The target was a EutN/CcmL family microcompartment protein from Phycisphaerae, possibly a single domain of it.

Target sequence: MIIAKVTGKIVATVKDAGFDGKKLAVVHAHIIKDGKLTPGQTVLVANDDLGAGEGDLVVVTQGSSARMAPSMKSCATDAVVVALIDRIDADGNVVFKKGGN

Starting antibody Fv: VH: EVQLVESGGGLVQPGGSLRLSCEASEIKLKDNWMNWVRQAPGKGLEWVSIILIYGIKFYADSVKGRFTISRDNSKNTMYLQMNSLRAEDTAVYYCARDQGPSGLDFWGQGTLVTVSS VL: QSVLTQPPSVSAAPGQKVTISCSGSSSNIGRIYVSWYQQLPGTAPKLLIYDNNKRPSGIPDRFSGSKSGTSATLGITGLQTGDEADYYCGTLNLGNAGRVFGGGTKLTVL

In silico complex, binder last:
């Protein structure tokens, strides 16, 4: 599982059954380095049924998705948003707090 | 080989407090995602809380605001501080390592908490 | 009740096969790996199956897992009296990164 920041939302009008009704977020992996929330190198698309917004910090896991759609390049991801992070406290310091970015 | 040993269970009155410990060997808790899972007598498994490698914490709704998960990396020990205990908190409490999609791969033997007048 | 539904009990004779179902939804079993746990009487749970169908080291191949749509199945062949236990399915829970478990299935070997 990884920590990631939501940097975008995907709204699709594709007629493929695998895309209709799907909520997808573009997420940018983050780590904590030197007591600071630091962007990593990885950007990925994750399924988001929790309704995360841009700037939210989320927990993302590898999923075992059922087959999504035959045209599955960017949305063939098996990544899933499994939590919204309100706050990170590390070593007595607040590293992240939702709404205080 | 990985071992997890819970301690600190016992008999406590409603409204009381208790702190559980989980001491790990062969793994570093700072590098692992760790859970508390409980099981009331004769009942199923109920997830209680998780602590992630950066100290990110989540709680089941039934314990939120009353229980606090923490760890001391220098002692390689995880804790569950349980306050405002209720009869429904009576259970065996397990600590377990989280492997994300691969599930909970190591469990302790559990420690019994009884909340009774 | 549990968001993952298991039969409360199953039984079969030694040497036979049994299956234990776990019914969920598109938001859990449909997207997230299923794990199975065995709890022998008086003991802690043990990981039995992970990643839907994989066995940890030391688990014999007569235990199997599968997943179709929003349901998962634990299969046990060549039943032994030592297989008498409670069996739980589990997945990651959406919303809190925690775990959700099925209600458990008691296997009786007659």
């Amino acid at each position: 599982m990884i920590i990631a920041k939501v940097t975008g939302k995907i709204v699709a009008t594709v007629k493929d059954a695998g895309f209709d009704g799907k909520k997808l977020a573009v997420v940018h992996a983050h780590i904590i380095k030197d007591g600071k929330l630091t962007p990593g190198q990885t950007v990925l698309v994750a399924n988001d049924d929790l309704g995360a917004g841009e700037g939210d910090l989320v927990v993302v896991t590898q999923g075992s998705s059922a087959r999504m759609a035959p045209s599955m390049k960017s949305c063939a991801t098996d990544a899933v948003v499994v939590a919204l992070i309100d706050r990170i406290d590390a070593d007595g310091n607040v590293v992240f707090k939702k709404g205080g970015n | 080989e990985v071992q997890l040993v819970e301690s600190g269970g016992g008999l406590v009155q409603p409204g009381g407090s208790l702190r559980l410990s989980c001491e790990a060997s062969e793994i570093k808790l700072k590098d692992n995602w760790m859970n508390w899972v409980r099981q009331a007598p004769g009942k199923g498994l109920e997830w209680v809380s998780i602590i992630l490698i950066y100290g990110i914490k989540f709680y089941a709704d039934s314990v939120k605001g009353r229980f606090t998960i923490s760890r001391d990396n220098s002692k390689n020990t995880m804790y569950l501080q349980m306050n405002s205990l209720r009869a429904e908190d009576t259970a065996v409490y397990y600590c377990a390592r989280d492997q994300g999609p691969s599930g909970l791969d190591f469990w302790g033997q559990g420690t019994l908490v009884t909340v009774s007048s | 009740q549990s968001v993952l539904t298991q039969p409360p009990s199953v039984s079969a004779a030694p040497g036979q096969k049994v299956t234990i179902s776990c019914s969920g939804s598109s938001s859990n079993i449909g997207r997230i790996y299923v794990s199975w746990y065995q709890q022998l009487p008086g003991t802690a749970p043990k990981l039995l199956i992970y990643d839907n169908n994989k066995r940890p080291s030391g688990i014999p191949d007569r235990f199997s897992g599968s997943k179709s749509g929003t349901s998962a199945t634990l299969g046990i062949t060549g039943l032994q009296t030592g297989d008498e236990a409670d069996y739980y399915c589990g997945t990651l829970n959406l919303g809190n990164a925690g775990r959700v478990f099925g209600g458990g299935t008691k296997l009786t070997v007659l």

The site was a largely hydrophobic stretch of strands bordered by more polar loops. Numbering runs sequentially along each chain; antibody residues carry VH or VL, and all others belong to the target. All structures and binding outcomes here were computational estimates, and none was measured.

At the start, VH Trp33 and CDR-H2 covered Met1, Ile3, Val59 and nearby hydrophobic residues. CDR-L3 formed backbone hydrogen bonds with Val82, and VL Arg31 made a salt bridge with Asp49. Each variant was compared with the parent sequence, the best design up to that point.

## Variant 1

VL Ile32Lys replaced a CDR-L1 residue that only grazed Ser64. Computed binding went down sharply. No reliable pose emerged, and so slight an original contact did not explain the loss; the isoleucine may have supported its own loop.

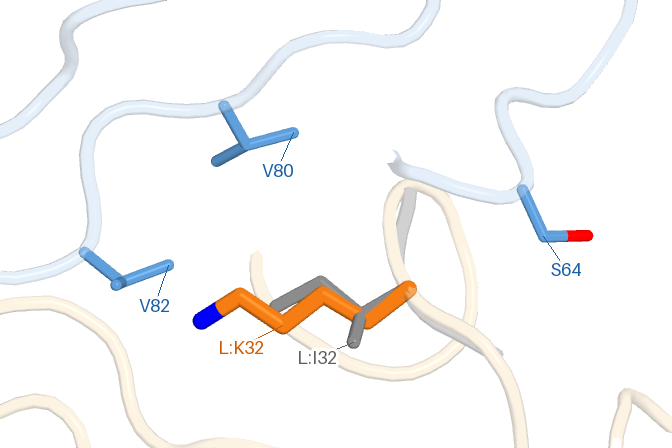
VL Ile32Lys is laid onto the parent pose near Ser64, Val80 and Val82, with the old side chain gray, the new one orange and target residues blue. Dashes in these pictures mark polar contacts in a single prediction; a bond that most other predictions lack is treated as absent in the text.

## Variant 2

VH Pro101Ile was combined with VL Ile29Val, Leu92Phe and Gly95Leu. VH Pro101 had brushed Thr61 and Gln62, while VL Ile29 had no stable contact. VL Leu92 had packed against Met1 and Thr61, and VL Gly95 had bonded to the Val82 backbone.

The set was predicted to be very harmful. The complex could not be placed with confidence. Added bulk in CDR-L3 may have disturbed its backbone pairing, though no edit could be singled out.

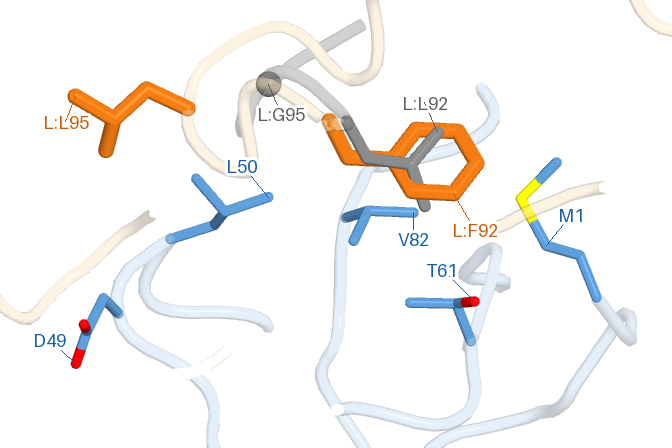
VL Leu92Phe and Gly95Leu are laid onto the parent pose near Met1, Thr61 and Val82.

## Variant 3

VL Arg31Lys and Asn93Lys came together. Besides its salt bridge, the arginine had touched Val80 and bonded to Ser64 backbone to backbone; the asparagine had skimmed Val82.

The pair was predicted to be harmless but no better, and was not kept. VL Lys31 lost the Val80 contact but retained the salt bridge and hydrogen bond, suggesting that either positive side chain could serve. VL Lys93 remained peripheral.

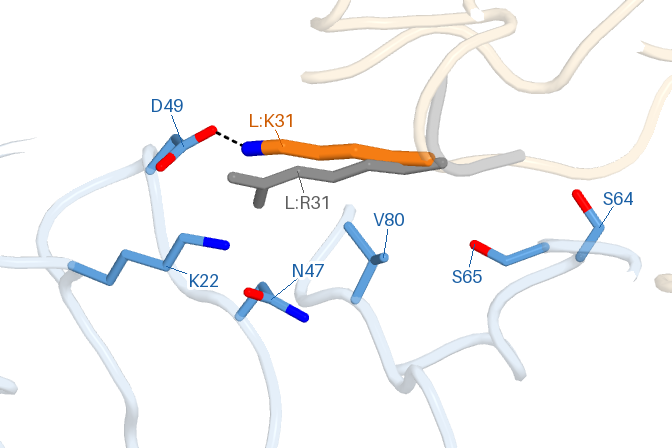
VL Arg31Lys is shown with Asp49, Ser64 and Val80.

## Variant 4

VL Leu94Ile altered a CDR-L3 side chain that rested on Val82. It was expected to enhance affinity and entered the parent sequence. The isoleucine packed against target Leu50 and Val80 instead, and VL Lys67 gained contact with Ala66. Branching closer to the backbone probably fitted this hydrophobic patch better.

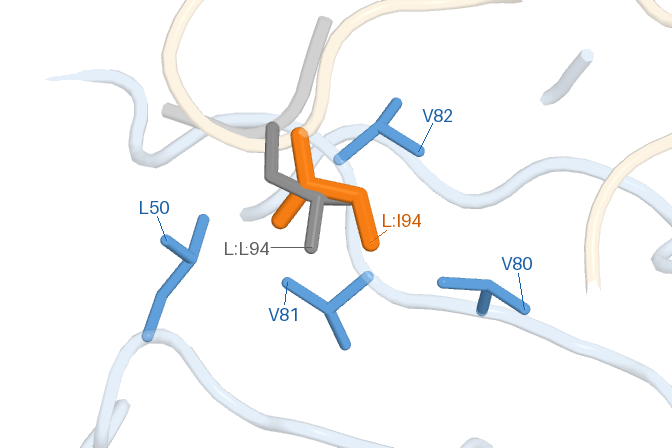
VL Leu94Ile is shown with target Leu50, Val80 and Val82.

## Variant 5

VH Asn32Tyr and Phe58Tyr accompanied VL Ala97Ser and the reversion VL Ile94Leu. VH Asn32 had no lasting contact, and VH Phe58 lay against Ala83. VL Ala97 bonded to the Val82 backbone, while VL Ile94 covered target Leu50 and Val80.

Computed binding fell steeply, and no dependable pose was found. Besides undoing the previous gain, the set may have placed hydroxyl groups against nonpolar surface.

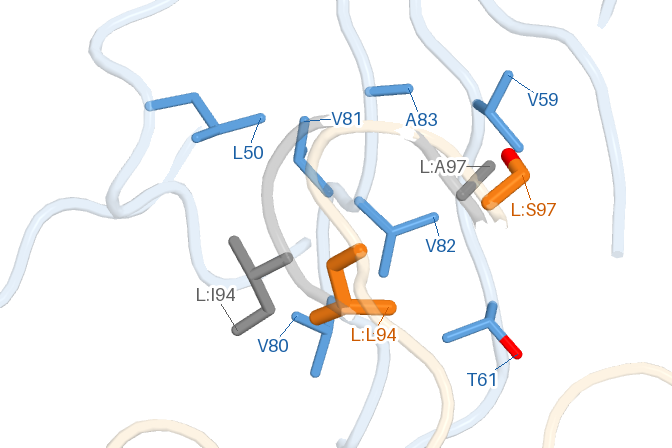
VL Ile94Leu and Ala97Ser are laid onto the parent pose near target Leu50, Val80, Val82 and Ala83.

## Variant 6

The edits were VH Trp33Asp, Leu52Ile, Gln99Asn and Asp105Glu. The tryptophan had covered Met1 and Val59, the leucine had just reached Val59, and the others had no stable contacts.

Together they were predicted to be helpful, and all were carried forward. In a shifted pose, VH Asp33 hydrogen-bonded to the Met1 backbone and VH Ile52 packed against Val59. VH Asn99 grazed Arg67, while VH Glu105 stayed clear. CDR-L3 gained packing on Met1 and Val82, although the hydrogen bonds from VL Arg31 and Lys67 to Ser64 and the VH Ile56 contact with Ile3 were lost. The polar and hydrophobic replacements may have divided the tryptophan's work, but neither was tested alone.

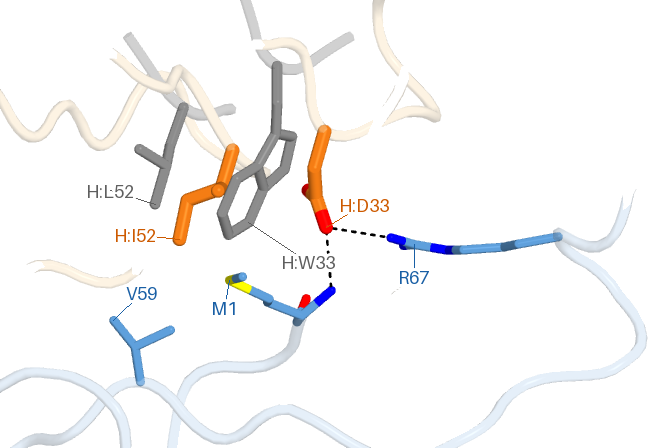
VH Trp33Asp and Leu52Ile are shown with Met1, Val59 and Arg67.

## Variant 7

VH Asp33Tyr and Tyr54Gln joined VL Tyr50Asn and Leu92Phe. VH Asp33 had bonded to Met1, and VH Tyr54 had covered target Ile3, Ile31 and Ile32, also bonding to the backbone of the last. VL Leu92 had touched Thr61; VL Tyr50 had no steady partner.

This variant was expected to reduce affinity greatly. The pose moved, and VH Gln54 only brushed the isoleucines. VH Tyr33 kept the hydrogen bond and, like VL Phe92, packed on Met1, so the lost aromatic ring at VH 54 was a likely culprit.

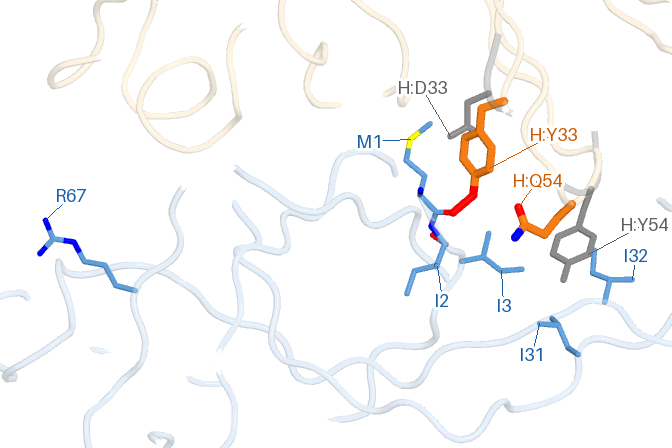
VH Tyr54Gln and Asp33Tyr are shown with target Met1, Ile3, Ile31 and Ile32.

## Variant 8

VH Ile56Met changed a CDR-H2 residue lying against Ile88. Computed binding dropped a long way. Methionine reached Ile3 and Ile85 as well, but the pose shifted, separating VH Ile52 from Val59 and breaking the VH Tyr54 hydrogen bond. The longer side chain seemed to gain its contacts at its neighbors' expense.

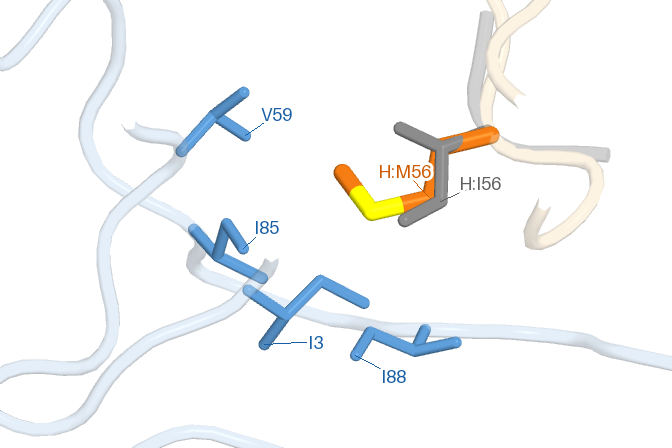
VH Ile56Met is shown with Ile3, Ile85 and Ile88.

## Variant 9

VH Arg97Trp was paired with VL Ile94Phe. The arginine had no regular contact, and the isoleucine now sat on target Leu50 and Val82.

The pair was predicted to be harmful. VH Trp97 reached Arg67 and Ala69, while VL Phe94 packed on Val80 and Val82 but left target Leu50. The ring may have fitted that patch less well, or removing the arginine may have unsettled CDR-H3.

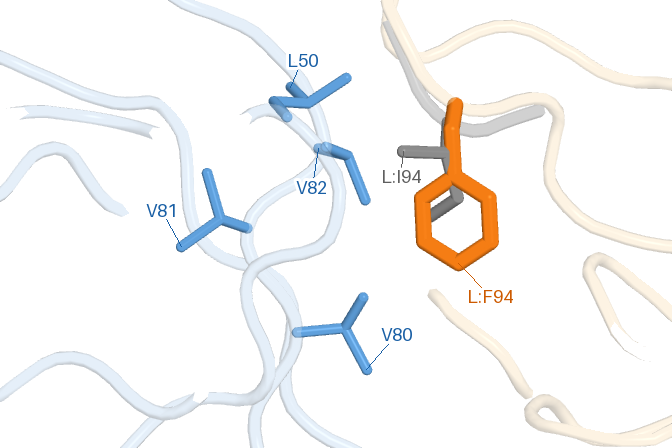
VL Ile94Phe is shown with target Leu50, Val80 and Val82.

## Variant 10

VH Pro101Ile returned, this time with VL Tyr50Leu. The proline had been packing on Gln62, and the tyrosine had no stable contact.

Computed binding went up, and both edits joined the parent sequence. As the pose shifted, VH Ile101 spread across Thr61, Gln62, Gly63 and Asp78, and VL Leu92 gained Val82. VL Leu50 made no steady contact. Broader coverage by CDR-H3 was a plausible cause, though an indirect effect of the leucine remained possible. Variant 2 had contained the same isoleucine, so its setting evidently mattered.

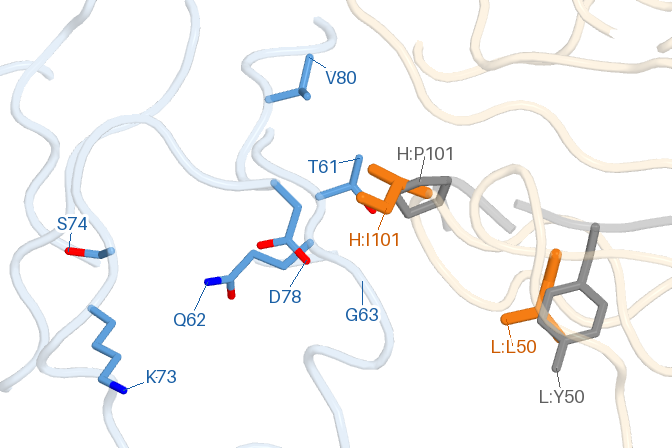
VH Pro101Ile and VL Tyr50Leu are shown with Thr61, Gln62, Gly63 and Asp78.

## Variant 11

VH Ile52Val, Ile56Thr and Arg97Asn were made with VL Ile94Thr. VH Ile52 had covered Val59, VH Ile56 had covered Ile88, and VL Ile94 had covered target Leu50 and Val82. VH Arg97 had no steady partner.

The combination was expected to reduce affinity severely. It yielded no trustworthy pose, perhaps because smaller or more polar side chains weakened several hydrophobic patches at once.

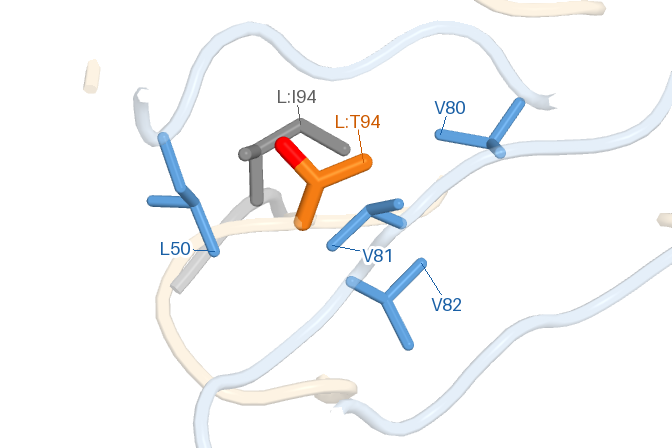
VL Ile94Thr is laid onto the parent pose near target Leu50, Val80 and Val82.

## Variant 12

VH Asp33Asn, Tyr54Lys and Ile101Val came with VL Ala97Tyr. The VH residues had engaged Met1, the isoleucine cluster and the Thr61 region, respectively. VL Ala97 had packed on Met1 and Val82 and bonded to the Val82 backbone.

These edits were predicted to be strongly harmful, and the pose was unresolved. Lysine seemed a poor match for the isoleucines, but the causes could not be separated.

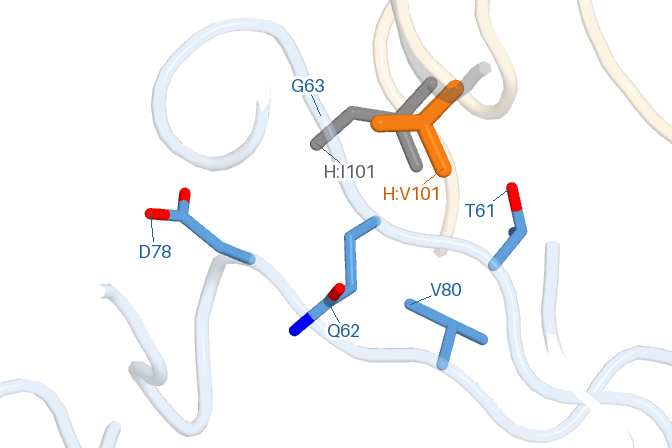
VH Ile101Val is shown with Thr61, Gln62, Gly63 and Asp78.

## Variant 13

VH Ile53Asn, Gly100Ala and Ile101His were combined with VL Ala97Leu. VH Ile53 had rested on Ile2, VH Gly100 had skimmed Thr61 and Gln62, and VH Ile101 had covered that region. VL Ala97 had sat against Met1 and Val82.

Computed binding went far down. In the altered pose, VH His101 had no stable contact and VH Asn53 only grazed Met1. VL Leu97 added Val59 and Ala83 but lost its backbone bond, and the VH Tyr54 hydrogen bond also broke. Extra bulk in CDR-L3 may have levered other loops away.

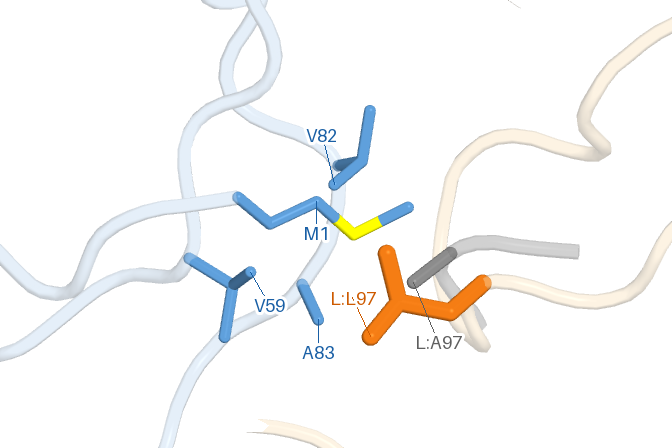
VL Ala97Leu is shown with Met1, Val59, Val82 and Ala83.

## Variant 14

VH Ile53Gln alone replaced the side chain resting on Ile2. It was predicted to be harmless, with no clear gain, and was not retained. Glutamine hydrogen-bonded to the Met1 backbone, apparently offsetting the lost packing.

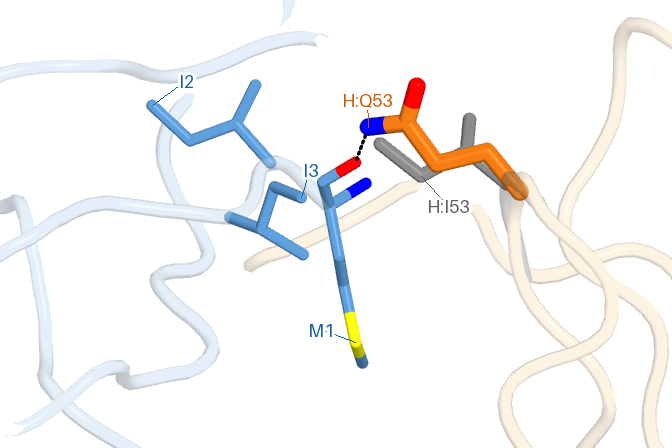
VH Ile53Gln is shown with Met1, Ile2 and Ile3.

## Variant 15

VH Asp33Ser, Asp98Trp and Ile101Val accompanied VL Tyr33Arg. VH Asp33 had bonded to and packed on Met1, which VH Asp98 only brushed. VH Ile101 had covered the Thr61 region, and VL Tyr33 had grazed Asp78.

A large reduction in affinity was expected. The pose shifted, with VH Trp98 packing on Met1 and Val82, while VH Ser33, VH Val101 and VL Arg33 made only marginal contacts. The tryptophan may have displaced better-fitting residues.

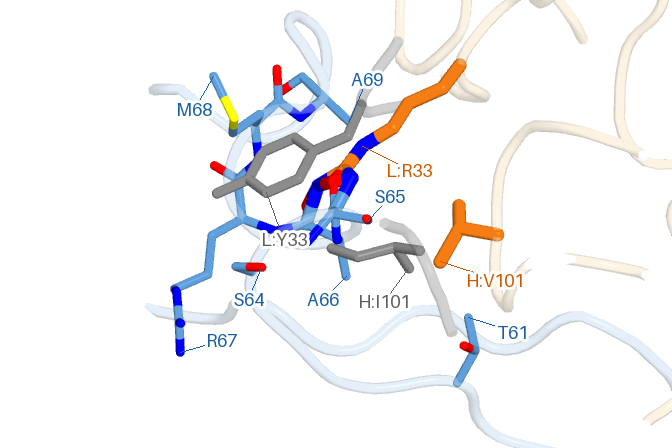
VH Ile101Val and VL Tyr33Arg are shown with Thr61, Ser64 and Ser65.

## Variant 16

VH Ile101Val and VL Tyr33Arg were repeated with VH Ile50Met and VL Asn96Asp. The first pair of positions had both reached Asp78, the tyrosine only faintly. VH Ile50 had packed on Met1, and VL Asn96 had bonded to the Val82 backbone.

Computed binding again fell markedly. VH Met50 kept Met1, and VL Arg33 formed a salt bridge with Asp78, which VH Val101 no longer reached. However, VL Asp96 lost its backbone bond, VH Tyr54 lost its hydrogen bond and VH Ile52 left Val59. Those losses probably outweighed the new charge pair.

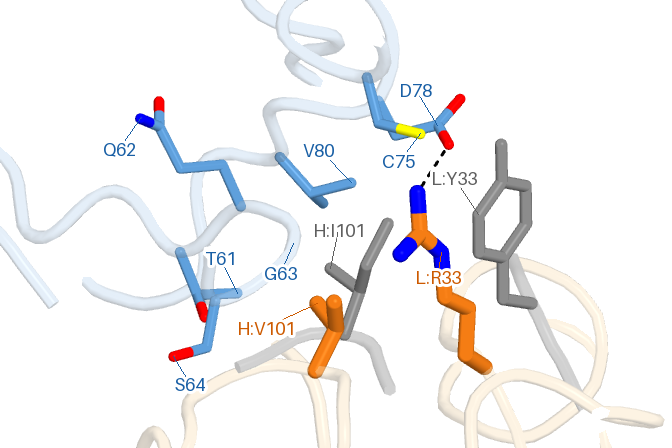
VH Ile101Val and VL Tyr33Arg are shown with Thr61, Gln62, Gly63 and Asp78.

## Variant 17

VH Tyr54Glu, Phe58Tyr and Gly100His were made with VL Tyr33Leu. VH Tyr54 had covered the isoleucine cluster, and VH Phe58 had covered Val59 and Ala83. VH Gly100 had lightly touched Thr61 and Gln62, and VL Tyr33 had skimmed Asp78.

The set was predicted to be highly harmful, leaving no credible pose. A charge facing the isoleucines was one possible reason.

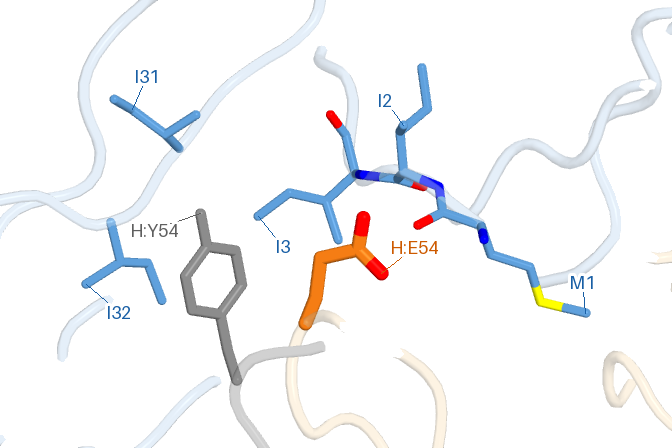
VH Tyr54Glu is laid onto the parent pose near target Ile3, Ile31 and Ile32.

## Variant 18

VH Asp98Glu lengthened a side chain that had just reached Met1. Computed binding was essentially unchanged, so the parent sequence stood. Glutamate packed against Met1, but that contact apparently added little.

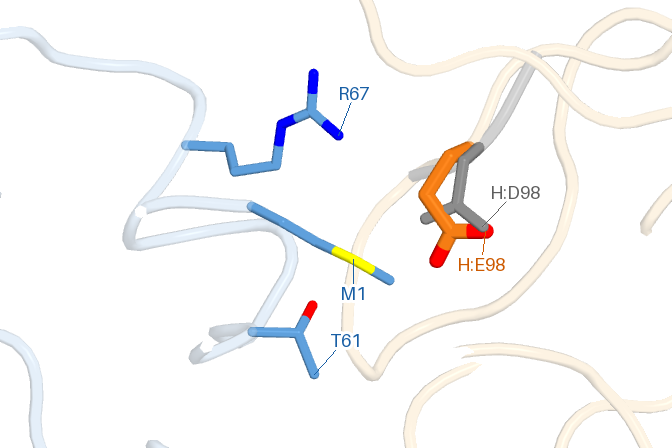
VH Asp98Glu is shown with Met1, Thr61 and Arg67.

## What the predictions favored

Variant 10 was the best design overall. It carried VH Trp33Asp, Leu52Ile, Gln99Asn, Asp105Glu and Pro101Ile, with VL Tyr50Leu and Leu94Ile. Its predicted binding was far better than at the start, and its modelled interface was moderately confident.

Final sequence: VH: EVQLVESGGGLVQPGGSLRLSCEASEIKLKDNDMNWVRQAPGKGLEWVSIIIIYGIKFYADSVKGRFTISRDNSKNTMYLQMNSLRAEDTAVYYCARDNGISGLEFWGQGTLVTVSS VL: QSVLTQPPSVSAAPGQKVTISCSGSSSNIGRIYVSWYQQLPGTAPKLLILDNNKRPSGIPDRFSGSKSGTSATLGITGLQTGDEADYYCGTLNIGNAGRVFGGGTKLTVL

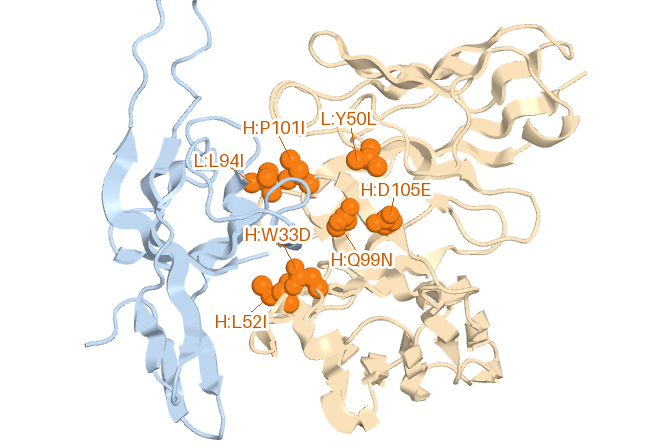
The final complex is shown with the target pale blue, the antibody pale orange and side chains that differ from the start as orange spheres.

The predictions favored branched hydrophobic side chains on the target's strands and neighboring loops: isoleucine at VL 94 for target Leu50 and Val82, at VH 52 for Val59, at VH 56 for Ile88 and at VH 101 for the Thr61 region. Only the VL 94 and VH 56 preferences rested on single edits. The favored design also kept VH Tyr54 on the isoleucine cluster and VH Phe58 on Val59 and Ala83.

Polar contacts went to specific partners: VH Asp33 to the Met1 backbone, VH Tyr54 to the backbone of target Ile32, VL residues 95 to 97 to the Val82 backbone, and a positive side chain at VL 31 to Asp49. Glutamine at VH 53 and glutamate at VH 98 were tolerated.

The predictions disfavored lysine at VL 32 and methionine at VH 56, along with combinations that enlarged CDR-L3 residues, replaced VH Tyr54 or substituted VH Ile101. New contacts did not improve computed binding when they came at the cost of the established backbone hydrogen bonds.